# Tuning a nanobody against a stress-response A/B barrel protein

The target was a stress-response A/B barrel domain-containing protein from Aspergillaceae, possibly a single domain of it: MQVTHIVLLQFNPDVTPMERQNIANKIKALREECLWPETSKPYIVSIKGGADVSVEGLQNGISHAFVFVFENIEHRDYFVKSDPAHLLLLQGVKSSLAKVQVVDFVDGEVA

The starting binder was a nanobody, numbered here sequentially along its chain: QVQLVESGGGLVQAGGSLRLSCAASGSLNSDTVMGWYRQAPGKQRELVAVILRNGGARYADSVEGRSTISSDNAKNTVYLQLSSLKPEDTAVYYCNADLKPWDINDDENQYWGQGTQVTVSS

A model of the two together, with the target as the first chain:
């Protein structure tokens, strides 16, 4: 069953628009850079994301969202805990982030 | 319960090289990411290089091509070789260990050394 992995983030105020775009590009590049160990092939189904364009005023400081889709829980777990491209990116960007929230779900599993 | 001790800093002429060392004591795990950061006076602390337990590494643009991070996992030690040093590399260099790197909101699993001064004279 596919897993949807939602990352909501807020950049620190001093992170410029150019730096924000560069970070967003690096996040999206994970689609190609994250490789499954046995196949050496990309395993992330899709990455979509960008700046908040909501109109309700309920973003609570969140400025950007990224949505990852994985084929299964095993791929999601590897991405989160073990994938070198992901973990190295996190180390490089975490000082630029004021807030990060993560929610994962499998479609249709509510309770 | 992880302690990090940096060494190898000092005064060096522009164009020179230094090798920084960070010895870790305590229990590291297989998820641990080690790294070097630096802070120049009046500036924010910035990433220099990070290394995974399996040897994968990444570098900040400012030092790419002029630095090599490596590890000796048997000694729980990471090294940063800096070459072609410039006056703008002058900073305090800090070692970092992140035992839970995927949890970027959790500072309780991050450990920092005391820092070692690198001064590059022109």
């Amino acid at each position: 069953m596919q897993v949807t992995h939602i990352v909501l983030l807020q950049f620190n105020p001093d992170v410029t628009p150019m730096e924000r775009q560069n970070i967003a590009n690096k996040i999206k590049a994970l689609r190609e850079e994250c490789l499954w160990p046995e196949t050496s092939k990309p395993y992330i189904v899709s990455i979509k994301g960008g700046a908040d364009v909501s109109v309700e005023g309920l973003q609570n400081g969140i400025s950007h969202a990224f949505v990852f889709v994985f084929e299964n829980i095993e791929h999601r777990d590897y991405f989160v805990k073990s994938d070198p491209a992901h973990l190295l990116l996190l180390q490089g960007v975490k000082s630029s982030l004021a807030k990060v929230q993560v929610v994962d779900f499998v479609d249709g599993e509510v309770a | 319960q992880v302690q990090l001790v940096e060494s190898g800093g000092g005064l060096v002429q522009a164009g020179g090289s230094l090798r920084l060392s960070c010895a870790a004591s305590g229990s590291l795990n297989s998820d641990t990411v080690m790294g070097w950061y630096r802070q120049a006076p009046g500036k924010q602390r910035e990433l220099v290089a990070v290394i995974l337990r399996n040897g994968g590494a990444r570098y900040a643009d400012s030092v790419e091509g002029r630095s090599t991070i490596s590890s000796d996992n048997a000694k729980n030690t990471v090294y940063l070789q800096l070459s072609s040093l410039k006056p703008e590399d002058t900073a305090v260099y800090y070692c970092n260990a992140d035992l839970k790197p995927w949890d970027i909101n959790d500072d309780e699993n991050q450990y920092w050394g005391q820092g070692t001064q690198v001064t590059v004279s022109s």

The site lay along the target's helical stretch from Val80 to Lys94 and extended to Val100 in a strand. The binder's CDR2 loop rested on target Pro84, Leu88 and Gln91, while CDR3 reached Val80, Lys81, Leu87, Leu90, Gln91, Lys94 and Val100. All structures and binding changes below came from a computational model, and none was measured.

## The helical face around Leu88 and Gln91

The first candidate combined Ala57 to Pro, Arg58 to Thr and Asp98 to Glu, which rendered the binder less sticky in the prediction. Binder Ala57 had made no steady contact, Arg58 had rested on target Leu88, and Asp98 had formed a hydrogen bond with Gln91 and a salt bridge with Lys94. Proline restricts the backbone, threonine lacks arginine's reach, and glutamate holds its charge farther out. The model could not place the variant reliably, and no single mutation could be blamed.

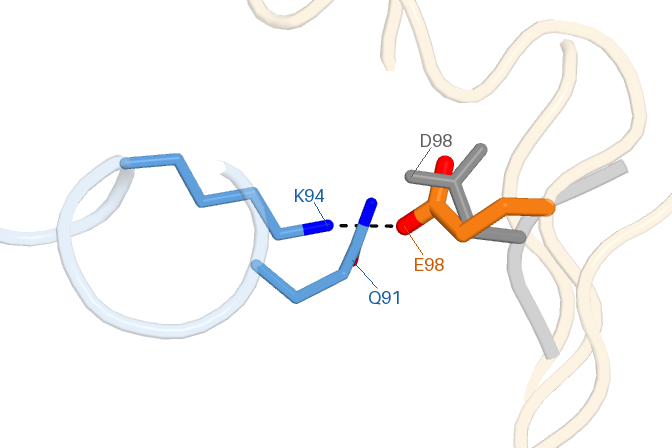
Binder Asp98 to Glu near target Gln91 and Lys94, with the old side chain gray, the new one orange and target residues blue. These views use one predicted model apiece and draw its polar contacts as dashes; some don't hold up in repeat predictions, and the text doesn't count them.

For Val50 to Ser in CDR2, the computed verdict was essentially unchanged binding. Valine had packed against target Leu88 and Gln91, whereas the smaller serine only grazed them, and binder Arg58 gained contact with target Leu89. That gain may have offset the loss. The starting design was kept.

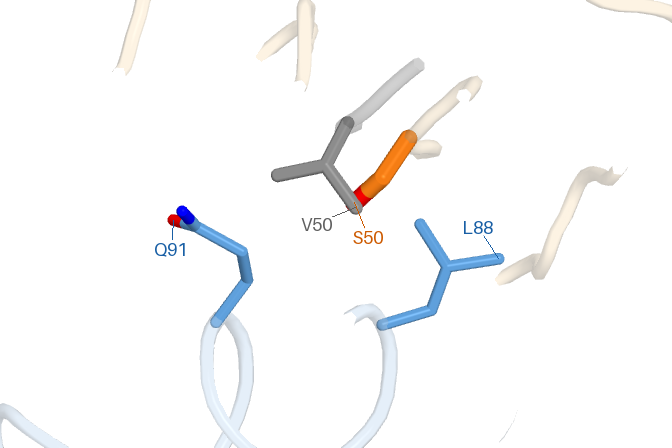
Binder Val50 to Ser beside target Leu88 and Gln91.

The candidate with Val50 to Tyr, Asp98 to Trp and Asn105 to Asp was predicted to be a far worse binder than the best design so far. It put large rings where binder Val50 had met target Leu88 and Gln91 and where Asp98 had paired with Lys94. It also charged the side chain that had hydrogen-bonded to the backbone of target Val100. Crowding was a plausible cause, but no dependable pose emerged to confirm it.

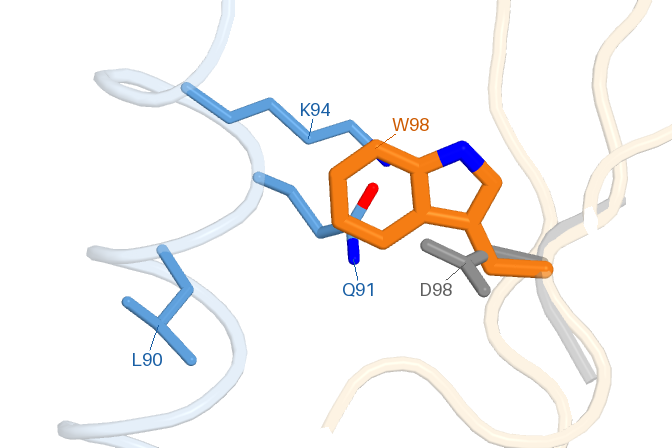
Binder Asp98 to Trp near target Leu90, Gln91 and Lys94, with the variant laid onto the earlier design's pose.

## CDR2 and the surface around Ser82

The model suggested that Leu52 to Asn, Pro101 to Thr and Asn105 to Leu together enhanced recognition of the target. In CDR2, Leu52 had packed on target Pro84, whereas Asn52 hydrogen-bonded to Tyr78 and the backbone of Ser82. In CDR3, Thr101 kept proline's contact with target Leu87 and added a hydrogen bond to the Lys81 backbone. Leu105 gave up the bond to target Val100 and found no steady partner.

The pose also shifted. Binder Val33 met target Leu87, Val50 moved onto Pro84, and Arg58 bonded to the backbone of Glu33. Binder Asp98 lost its links to target Gln91 and Lys94, and Ile104 also left Lys94. The new hydrogen bonds presumably outweighed these losses, although the credit belonged to the mutations as a set. All three were carried forward.

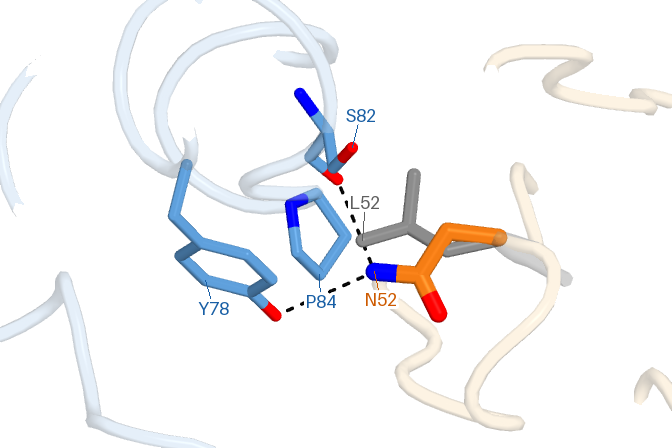
Binder Leu52 to Asn near target Tyr78, Ser82 and Pro84, with the old binder laid onto the new pose.

Asp31 to Thr with Asn52 to Gly, set against this new best design, gave far weaker predicted binding. Asp31, in the binder's CDR1, had only brushed target Lys81, but Asn52 had bonded to Tyr78 and Ser82. Glycine has no side chain to make those bonds, which made it the likelier culprit, though the pair was not separated and the variant's position remained uncertain.

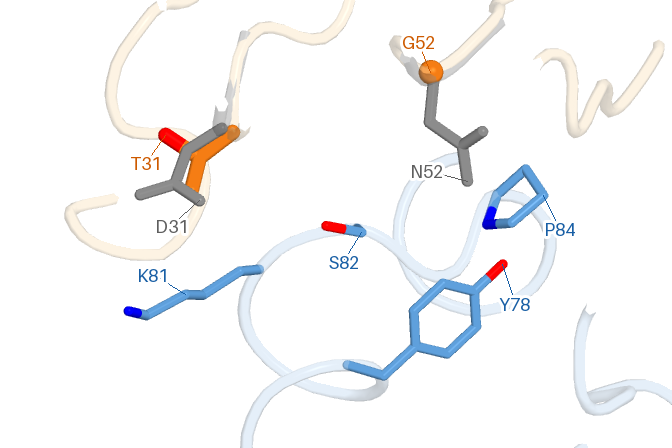
Binder Asn52 to Gly and Asp31 to Thr near target Tyr78, Lys81, Ser82 and Pro84, with the variant laid onto the earlier design's pose.

When Val50 to Thr was evaluated, its modelled binding was judged far worse, and no convincing pose was found. Threonine has nearly valine's shape but replaces a methyl group with a hydroxyl, perhaps a poor match for the nonpolar ring of target Pro84. Serine had been tolerated here before the shift, so any dislike of polarity seemed to depend on the pose.

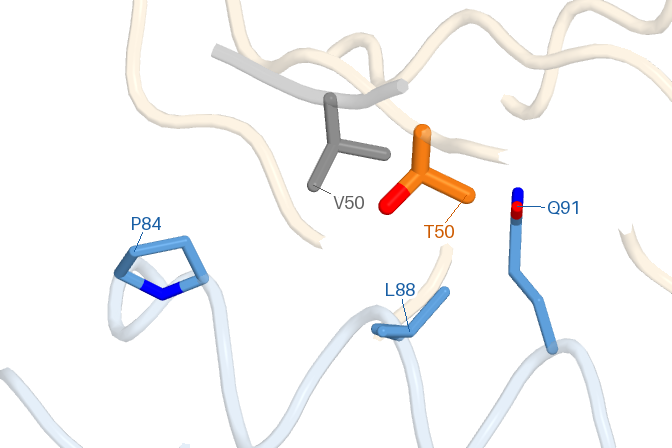
Binder Val50 to Thr near target Pro84, Leu88 and Gln91.

Reverting Asn52 to Leu made the binder much less sticky in the model, which could no longer settle on a pose. Leucine is similar in size to asparagine but cannot hydrogen-bond through its side chain to target Tyr78 or Ser82. This single mutation isolated the value of Asn52 in this design. Since leucine had been workable at the start, that value probably depended on the accompanying CDR3 mutations.

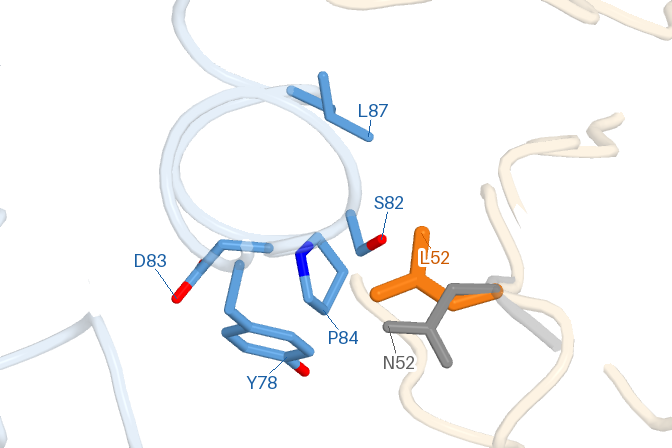
Binder Asn52 to Leu near target Tyr78, Ser82, Asp83, Pro84 and Leu87, with the variant laid onto the earlier design's pose.

The predicted verdict on Tyr59 to Leu was improved binding. Both side chains made only glancing contact with target Leu88, but the neighboring binder Arg58 exchanged its hydrogen bond to the backbone of target Glu33 for a salt bridge with that residue. The benefit was therefore probably indirect, with the smaller side chain letting CDR2 settle differently. Leu59 was retained.

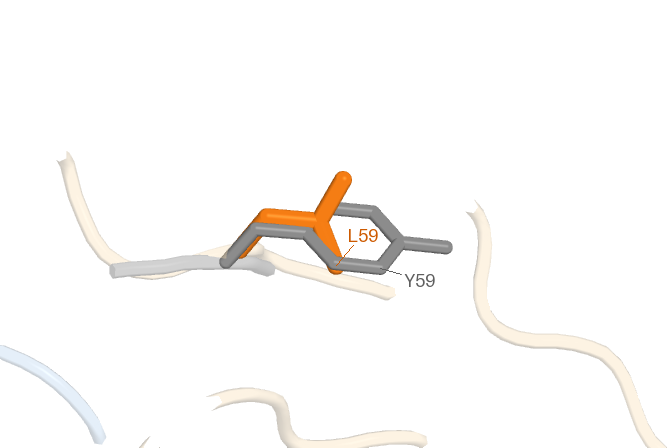
Binder Tyr59 to Leu, with no target residue close enough to be drawn.

## CDR3 and the flanks of Leu87 and Lys94

The Gln110 to Asp variant was expected to be a far worse binder than the best design so far. Glutamine had made no steady contact since the shift, whereas aspartate formed a salt bridge with target Lys94, and binder Ile104 gained packing on target Val100. These favorable-looking contacts did not explain the result. One possibility was a cost of adding negative charge to an already acidic loop.

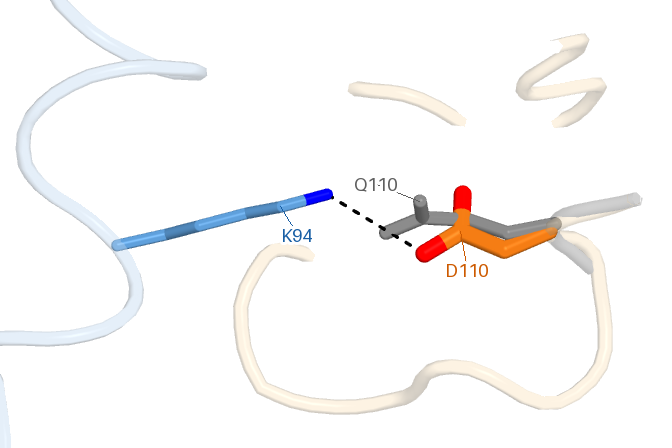
Binder Gln110 to Asp beside target Lys94, with the old binder laid onto the new pose.

The model indicated that Asn52 to Leu, Asp98 to Asn and Thr101 to Pro together hindered recognition. The pose moved back toward the original arrangement. Binder Leu52 packed on target Pro84 and Leu87 in place of the bonds to Tyr78 and Ser82. Pro101 kept Leu87 but lost the bond to Lys81, and both its backbone and the previously idle position 98 bonded to Gln91. Binder Val50 returned from Pro84 to Leu88, and Val33 left Leu87. New packing by binder Trp102 and Ile104 apparently did not compensate.

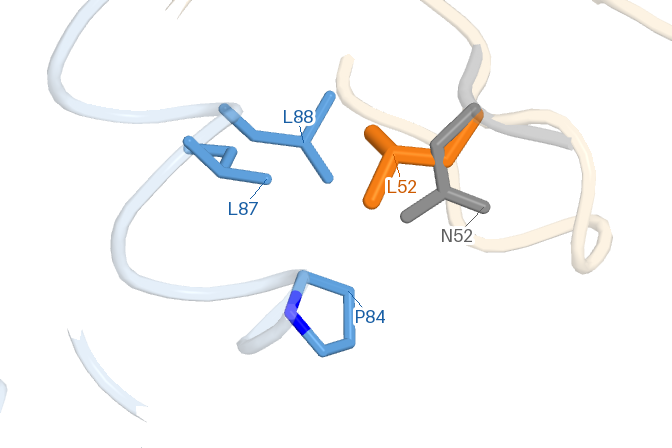
Binder Asn52 to Leu near target Pro84, Leu87 and Leu88, with the old binder laid onto the new pose.

Asp98 to Asn alone, compared with the best design so far, gave stronger computed binding. Neither residue touched the target steadily, so contacts offered no explanation. Asp98 had lost its partner, target Lys94, in the earlier shift, and replacing an unpaired charge with a neutral amide may have helped. Asn98 was carried forward.

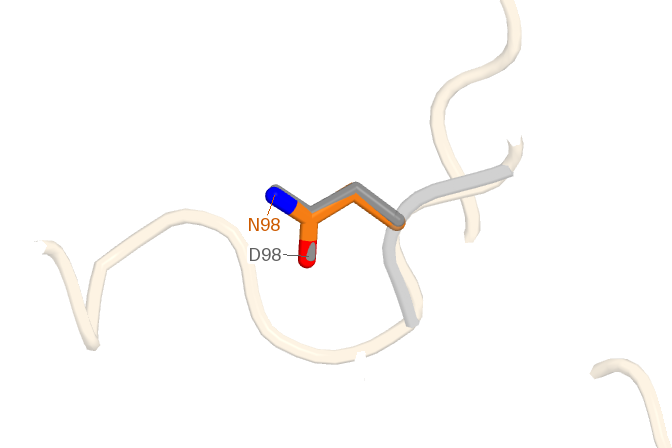
Binder Asp98 to Asn, with no target residue near enough to show.

Gln110 to Asp was then assessed with Asn98 in place, and its predicted binding was judged far worse. This time the aspartate, like the glutamine, had no steady partner, and binder Asn54 lost its packing on target Pro37. Neutralizing position 98 was evidently not enough to accommodate the new charge.

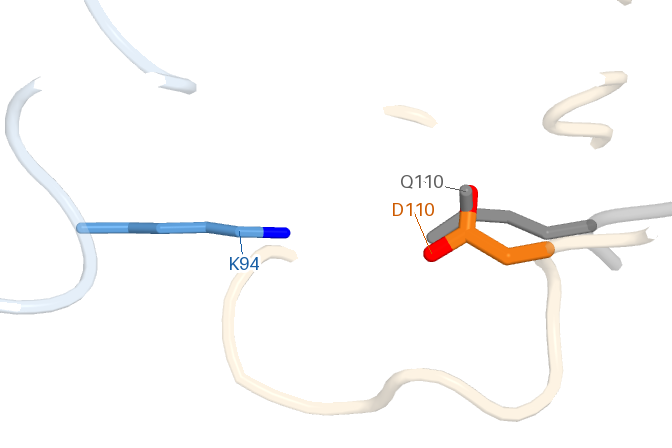
Binder Gln110 to Asp and target Lys94.

Val33 to Ile in CDR1 left the binder much less sticky by the model's estimate. Isoleucine kept valine's packing on target Leu87 and also reached Ser82, while binder Asn54 lost contact with target Pro37. The extra carbon may have wedged the surfaces apart near Ser82, where binder Asn52 was anchored.

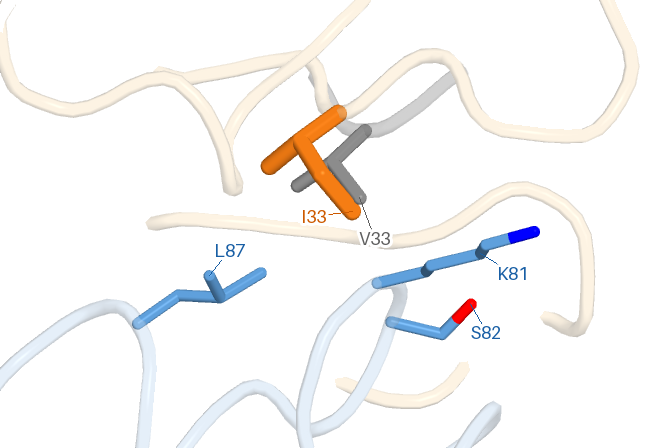
Binder Val33 to Ile near target Lys81, Ser82 and Leu87.

For Asp106 to Asn in CDR3, the modelled verdict was about the same binding. Neither side chain made steady contact with the target, and the charge appeared dispensable. The mutation was not retained.

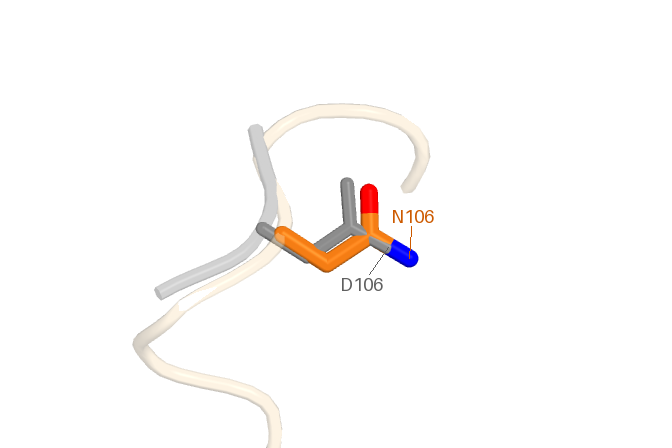
Binder Asp106 to Asn, with no target residue within drawing range.

The candidate combining Asp106 to Asn and Gln110 to Asp was predicted to be a better binder than the best design so far. Asn106 still made no steady contact, but Asp110, unlike the glutamine it replaced, formed a salt bridge with target Lys94. Binder Val50 moved from target Pro84 onto Leu87 and Leu88, and Ile104 packed on Val100. Meanwhile, binder Asn52 lost its bond to target Tyr78, and Asn54 left Pro37.

Neither mutation had helped alone, so the gain belonged to the pair. Removing the charge at position 106 may have relieved repulsion within the loop and allowed Asp110 to engage the lysine at less cost. Both were kept.

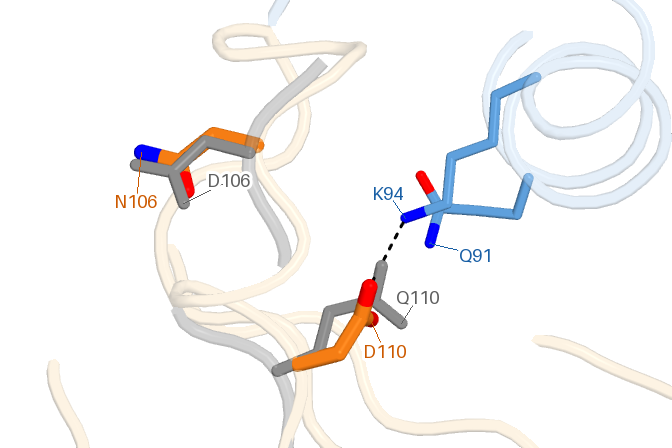
Binder Gln110 to Asp and Asp106 to Asn with target Gln91 and Lys94, the old binder laid onto the new pose.

The model suggested that Trp102 to Glu greatly hindered recognition. The binder's indole ring had packed against target Val80 and Lys81, whereas glutamate hardly reached either, and a new hydrogen bond from binder Tyr37 to target Gln91 did not make up the difference. Although Lys81 is positively charged, this spot seemed to favor a broad nonpolar surface over an opposite charge.

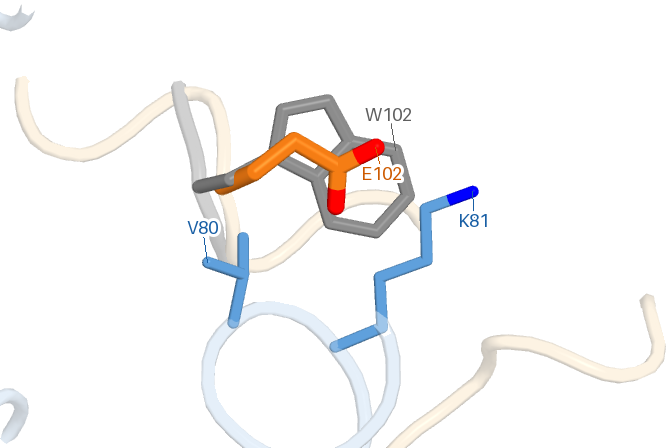
Binder Trp102 to Glu beside target Val80 and Lys81.

## The interface as a whole

The best design overall carried Leu52 to Asn, Tyr59 to Leu, Asp98 to Asn, Pro101 to Thr, Asn105 to Leu, Asp106 to Asn and Gln110 to Asp. It was predicted to bind far better than the start, with a confidently modelled interface.

Its sequence was: QVQLVESGGGLVQAGGSLRLSCAASGSLNSDTVMGWYRQAPGKQRELVAVINRNGGARLADSVEGRSTISSDNAKNTVYLQLSSLKPEDTAVYYCNANLKTWDILNDENDYWGQGTQVTVSS

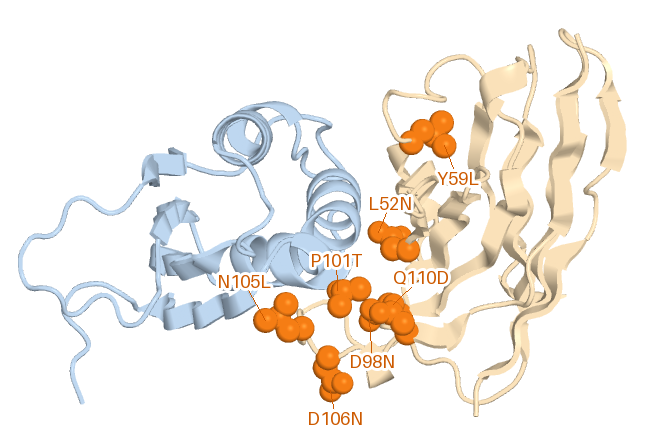
The whole final complex, with the target pale blue, the binder pale orange and the side chains that differ from the start as orange spheres.

The predictions favored a largely nonpolar center. Binder Val33, Val50 and Thr101 covered target Leu87, while Val50 and the framework residue Leu47 met Leu88, with Leu47 also resting on Gln91 and Gly92. CDR3 extended this surface through the aromatic Trp102 on target Val80 and Lys81, the aliphatic Ile104 on Leu90 and Val100, and Leu105, which in the final model packed on Leu97, Lys99 and Val100.

Around that center, the model favored specific polar partners. The amide of binder Asn52 bonded to the backbone of target Ser82. Arg58 paired with target Glu33 while lying across Pro84, Ala85 and Leu88, and Asp110 paired with Lys94. Away from steady contact, leucine was preferred to tyrosine at binder position 59 and asparagine to aspartate at 98.

Once the pose had shifted, the predictions argued against extra bulk at binder position 33, threonine at 50, loss of the amide at 52, an acid in place of Trp102, and Asp110 while Asp106 remained. The favored binder fitted the target's helical face closely and placed its charges with regard to both their partners on the target and their neighbors in the loop.